The starting design was a nanobody (VHH) directed at a LexA family protein from Vagococcus, and the calculation could not place it reliably on that target. The structures and binding effects described here were computed, not measured, so even the plausible ones remain predictions.

Target sequence, possibly a single domain: MNKANSEPTDKMVNVLEVISNFIDDEGYPPSIRDLCDLCFLKSTSAVHQYLDRLESRELIIRIPKVSRGLTITEKGKDILKQKNLASAENTN

Starting nanobody: EVKLVESGGGLVQPGGSLRLSCAASGSTLRLPITGWYRQTPGKQRDLVADITILGTTNYGDSVKGRFTISRDNTKNTVYLQMNSLKPEDTAVYYCYGKRSRDSEYWGQGTQVTVSS

A model of the two together, with the target as the first chain:
């Protein structure tokens, strides 16, 4: 069974949002350390666990052994789009 | 352009309570880190509390157990519930947000005065 069909947790979607916002602001993907700092995660292994789960659900793609080597997929962008629409009270 | 708007400050008696709100607006609705700093005249801004998008919180030593920071899941709003207020809590409270390594945002501040 492929876990790509399971719904991501709220925390996974929140991490994906941090990645997206970072790319938008900086013009390049966050490093493992950037995610530790922005999410108050105590270890790089915690970050890797989130990235593994996001990748297994096809929300990101990673380039092995490349610093900042991640990309948000179209599926990941769609998840964020739905979340942003659901959380917005005013779109003026 | 991210804009932070504070509300909820005011005058309260010792032992009283206030709830501060910080609403974020702009192209980004949710910040990885949002929180509150406070400043008295002649002093540096001190961390009061912050909360991450994952729900992890951090508190200054002087407010632990009395203040609670929380996030509204349906809005891009962060709250600071301040209980058991003391005269030494009197300060300007600033909403603070961090979106990335190089992107930081500050509100204009709201006055909290604790006086009998």
């Amino acid at each position: 069974m492929n876990k790509a069909n399971s719904e991501p947790t709220d925390k996974m979607v929140n991490v994906l949002e941090v990645i997206s916002n970072f790319i938008d602001d900086e013009g390049y993907p966050p490093s493992i350390r950037d995610l530790c700092d922005l999410c108050f995660l105590k270890s790089t292994s915690a970050v890797h666990q989130y990235l593994d789960r996001l990748e297994s659900r096809e929300l990101i793609i990673r380039i092995p052994k490349v610093s900042r080597g991640l990309t948000i997929t179209e599926k990941g962008k769609d998840i964020l789009k739905q979340k942003n629409l659901a959380s917005a009270e005013n779109t003026n | 352009e991210v804009k932070l708007v504070e509300s909820g400050g005011g005058l309260v008696q010792p032992g009283g309570s206030l709830r501060l709100s910080c609403a974020a607006s702009g192209s980004t609705l949710r910040l990885p880190i949002t929180g509150w700093y406070r400043q008295t005249p002649g002093k540096q801004r001190d961390l009061v509390a912050d909360i991450t998008i994952l729900g992890t919180t951090n508190y200054g030593d002087s407010v632990k157990g009395r203040f609670t920071i929380s996030r509204d899941n349906t809005k891009n709003t962060v709250y600071l519930q301040m209980n058991s207020l003391k005269p030494e809590d009197t300060a300007v409270y600033y909403c603070y947000g961090k979106r990335s390594r190089d992107s930081e945002y500050w509100g204009q501040g709201t006055q909290v005065t604790v006086s009998s």

Residues were numbered sequentially along each chain, not by an antibody scheme. Every change was made in the binder, and each mutant was compared with the parent sequence, the best design up to that point.

## Mutant 1

Changing T to I at position 56, in CDR2, had an essentially neutral predicted effect. Neither version docked reliably, so contacts could not be compared, and T56 was kept.

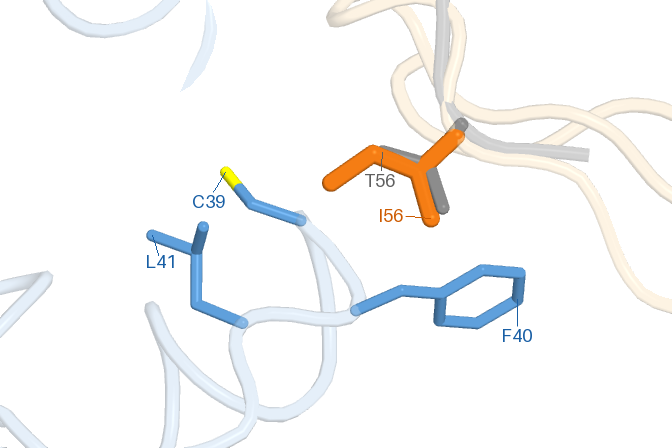
T to I at position 56 near target C39, F40 and L41, with the old side chain gray, the new one orange and target residues blue. Each close-up shows one of several predicted models, with close polar atoms joined by dashes; only those that persist from model to model count as bonds in the text.

## Mutant 2

T to V at both position 28 (CDR1) and position 52 (CDR2) was disfavored by the calculation. Each change replaced a hydroxyl with a methyl group, but with the placement still uncertain, no contact explained the result.

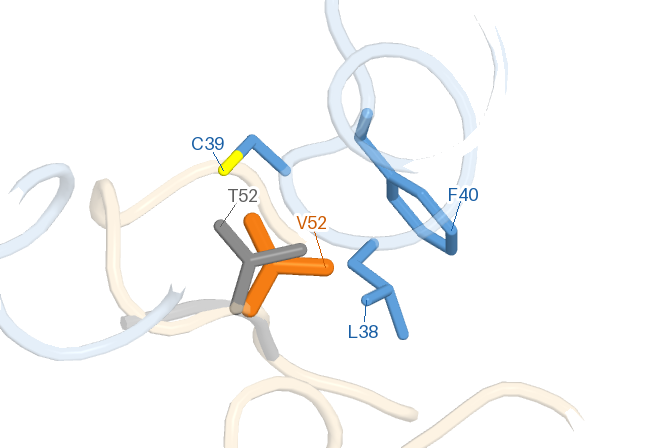
T to V at position 52, with target L38, C39 and F40.

## Mutant 3

For T to W at position 52 with L to F at position 54, the predicted effect was negative. The larger aromatic side chains in CDR2 left the docking unresolved, and neither could be blamed individually.

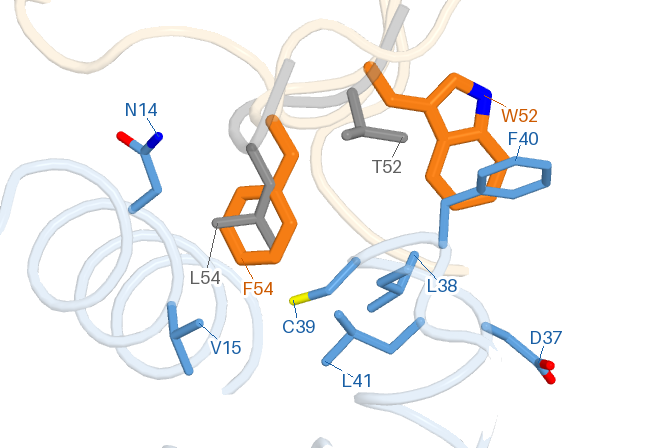
The changes to W52 and F54, with target N14, V15 and D37 through L41.

## Mutant 4

R to N at position 30 (CDR1) with S to Y at position 103 (CDR3) had a positive predicted effect, and a well-defined complex emerged. The backbone of N30 hydrogen-bonded to target E17 and N21. Y103 lay against target D25 and E26 and hydrogen-bonded to the D25 backbone. Either change might have anchored the binder, and this mutant became the parent sequence.

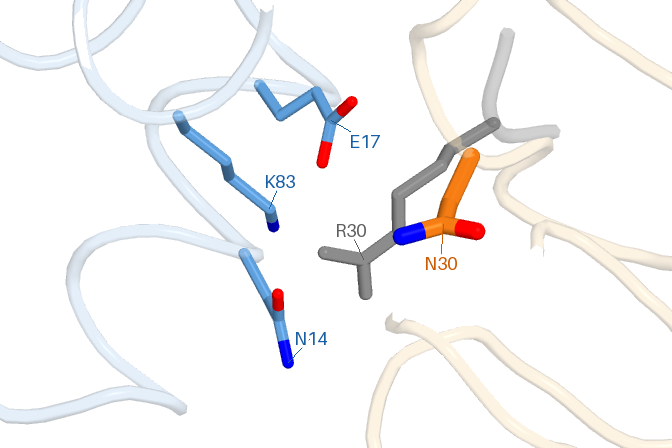
R to N at position 30, with target N14, E17 and K83.

## Mutant 5

The calculation strongly disfavored R to Y at position 99, in CDR3. R99 had contacted target N21 and formed salt bridges with D24 and D25, whereas the mutant had no dependable placement. This acidic patch probably needed the positive charge that tyrosine lacks.

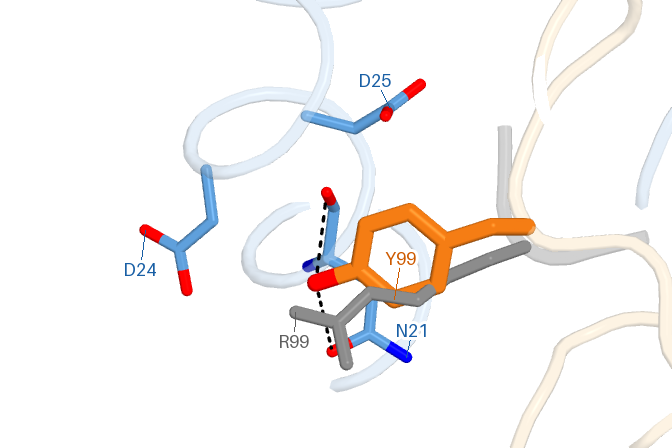
R to Y at position 99, with target N21, D24 and D25.

## Mutant 6

I to N at position 33, in CDR1, gave a negative predicted effect. I33 had rested on target L38 and F40, while N33 reached only F40, and the binder's N30 lost its backbone hydrogen bond to target E17. A polar amide seemed poorly suited to this hydrophobic surface.

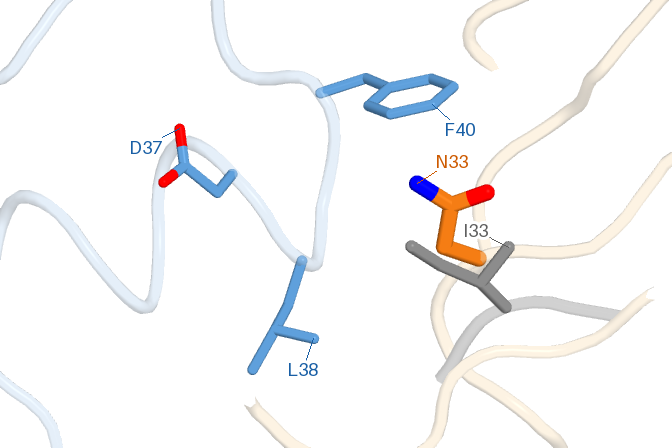
I to N at position 33, with target D37, L38 and F40.

## Mutant 7

Y to T at position 103 was disfavored, and the docking became uncertain. Threonine was probably too short to reproduce the ring's contact with target D25 and E26 or its hydrogen bond to the D25 backbone.

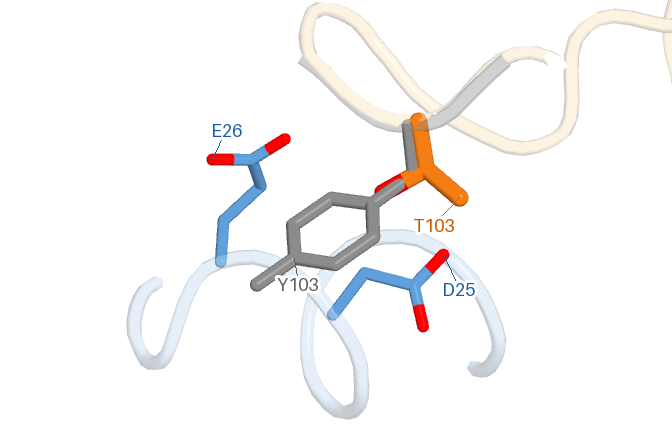
Y to T at position 103, with target D25 and E26.

## Mutant 8

The predicted effect of P to K at position 32 (CDR1) with S to N at position 100 (CDR3) was strongly negative. P32 had contacted target V18 and L38, and S100 had sat against F22 while hydrogen-bonding to D25 and E26. The mutant could not be placed reliably, perhaps because of a charge on hydrophobic surface, extra bulk at position 100, or both.

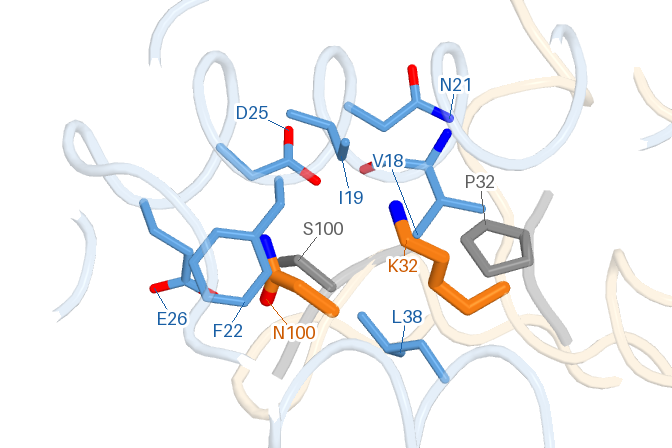
The changes to K32 and N100, laid onto the parent's pose, with target V18, N21, F22, D25, E26 and L38.

## Mutant 9

Combining I to N at position 33 with T to W at position 56 was strongly disfavored. I33 and T56 had both touched target F40, and no clear binding mode survived their replacement. Since N33 alone had cost less, the bulky tryptophan probably added to the penalty.

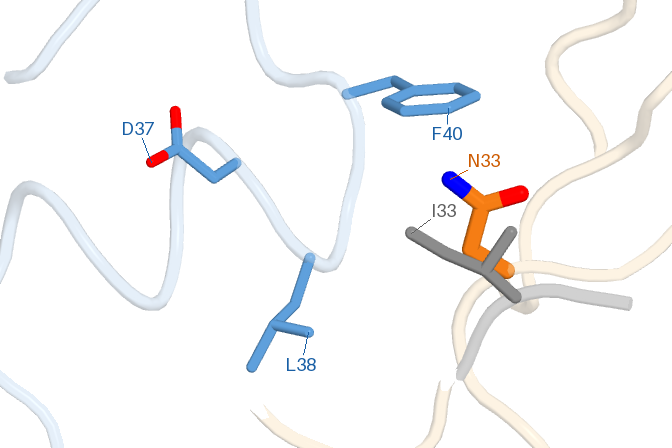
I to N at position 33, with target D37, L38 and F40.

## Mutant 10

P to L at position 32 with S to I at position 100 had a negative predicted effect, and the binder shifted. L32 kept target L38 but lost V18. I100 touched target N21 and F22 but, lacking a hydroxyl, gave up the hydrogen bonds to D25 and E26. The binder's N30 also lost both backbone hydrogen bonds, and a new bond from its N73 to target D10 apparently did not compensate.

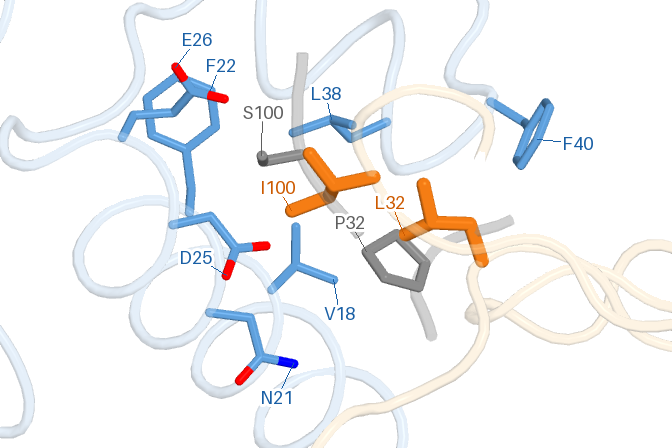
The changes to L32 and I100, with target V18, N21, F22, D25, E26, L38 and F40.

## Mutant 11

The calculation strongly disfavored I to W at position 33 with R to Y at position 99. Neither the contacts with target L38 and F40 nor the salt bridges to D24 and D25 could be traced in the poorly defined complex. Y99 alone had been similarly costly, so W33 could not be judged.

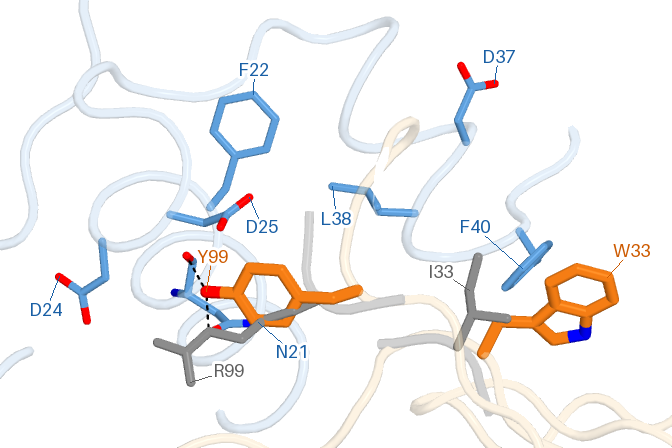
The changes to W33 and Y99, with target N21, D24, D25, L38 and F40.

## Mutant 12

For L to N at position 29 (CDR1) with S to G at position 100, the predicted effect was strongly negative, and the placement was unreliable. L29 had lain against target E17 and N21. Glycine removed the hydroxyl beside target D25 and E26 and may have loosened CDR3, though the two changes were not separated.

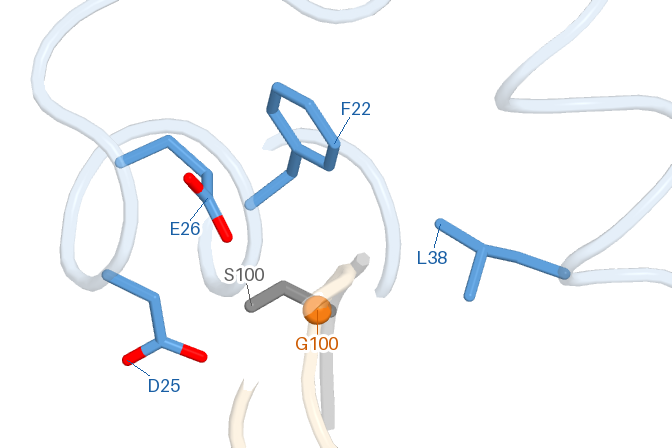
S to G at position 100, with target F22, D25, E26 and L38.

## Mutant 13

L to R at position 29 was neither favored nor disfavored. R29 exchanged contacts with target E17 and N21 for a backbone hydrogen bond at target S87. Meanwhile, the binder's N30 lost its backbone bonds and I53 lost contact with target E17. Gains and losses seemed to cancel, and L29 was kept.

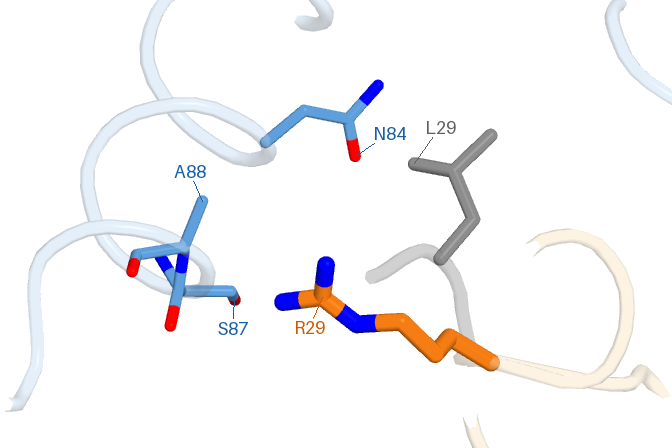
L to R at position 29, with the parent laid onto the new pose and target N84, S87 and A88.

## Mutant 14

P to A at position 32 with N to K at position 58 (CDR2) was strongly favored. A32 retained contact with target V18 and L38, while K58 leaned against target F40, which N58 had only grazed. Alanine may have relaxed the loop, and lysine's long aliphatic stem may have covered the ring better, but neither was tested alone. Both entered the parent sequence.

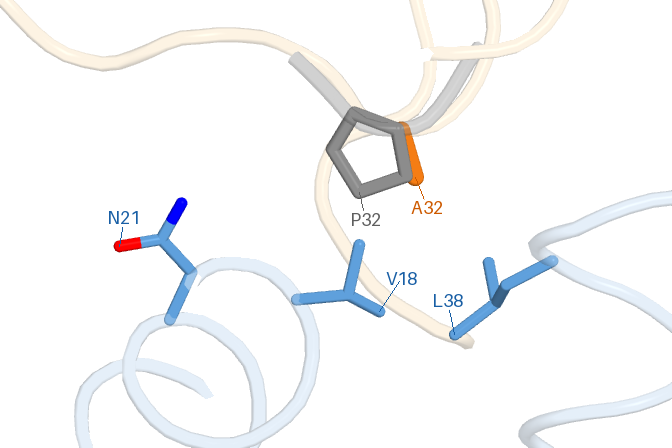
P to A at position 32, with target V18, N21 and L38.

## Mutant 15

Reverting N to R at position 30 had a negative predicted effect. R30 kept the backbone bond to target N21 and gained a hydrogen bond to S87, but a salt bridge replaced asparagine's hydrogen bonds to E17. It also brought positive charge close to target K83, and that repulsion may have outweighed the gains.

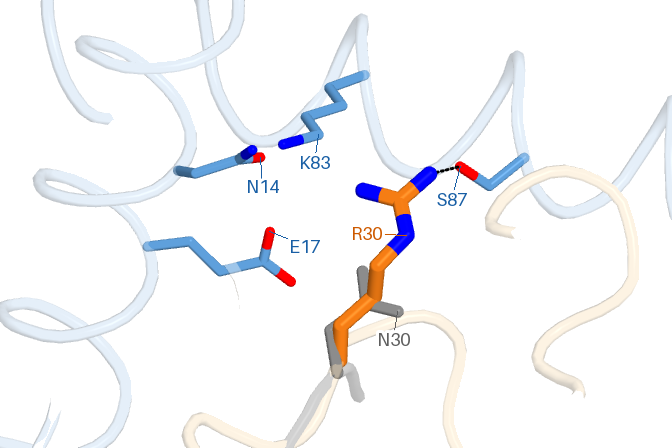
N to R at position 30, with target N14, E17, K83 and S87.

## Mutant 16

T to S at position 52 was favored by the calculation. S52 preserved contact with target C39 and F40 and added a hydrogen bond to the C39 backbone. Removing the methyl group probably let the hydroxyl orient better, and the change was kept.

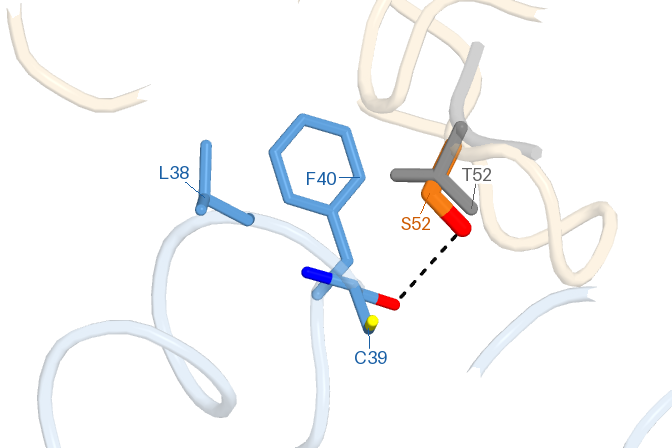
T to S at position 52, with target L38, C39 and F40.

## Final design and target preferences

Mutant 16 was the best design overall, carrying N30, A32, S52, K58 and Y103. The calculation strongly favored it over the start and modelled its interface with confidence.

Final sequence: EVKLVESGGGLVQPGGSLRLSCAASGSTLNLAITGWYRQTPGKQRDLVADISILGTTKYGDSVKGRFTISRDNTKNTVYLQMNSLKPEDTAVYYCYGKRSRDYEYWGQGTQVTVSS

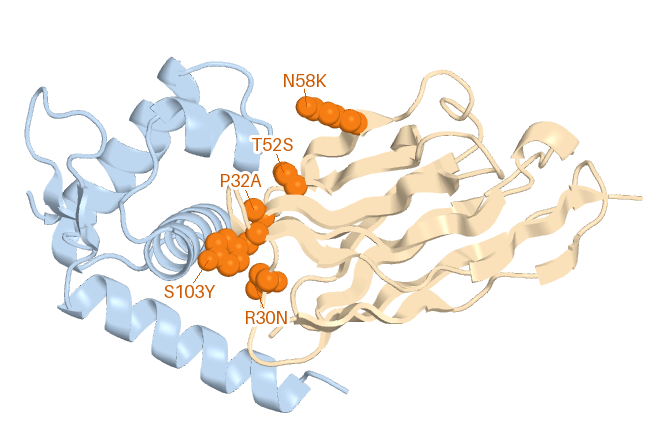
The final complex, with the target pale blue, the binder pale orange and side chains that differ from the start as orange spheres.

At the hydrophobic surface around target V18, L38, C39 and F40, the predictions favored a small side chain at binder position 32, an aliphatic one at 33 and a small hydroxyl at 52, with T56 and K58 bordering F40. The binder's I53 and L54 extended this contact toward target N14, V15, L41 and Y50. Beside target E17 and K83, a neutral amide was preferred at position 30.

At the acidic patch of target D24, D25 and E26, the predictions favored a positive charge at binder position 99 and tyrosine at 103. They also appeared to favor serine at 100, although it was never varied alone. The binder's R101, which was not varied, added a salt bridge to target D34.

The changes to avoid were removing the charge at 99, shortening 103, making 33 polar and placing arginine at 30. Evidence from paired changes also argued against bulky residues at 32, 52 and 56.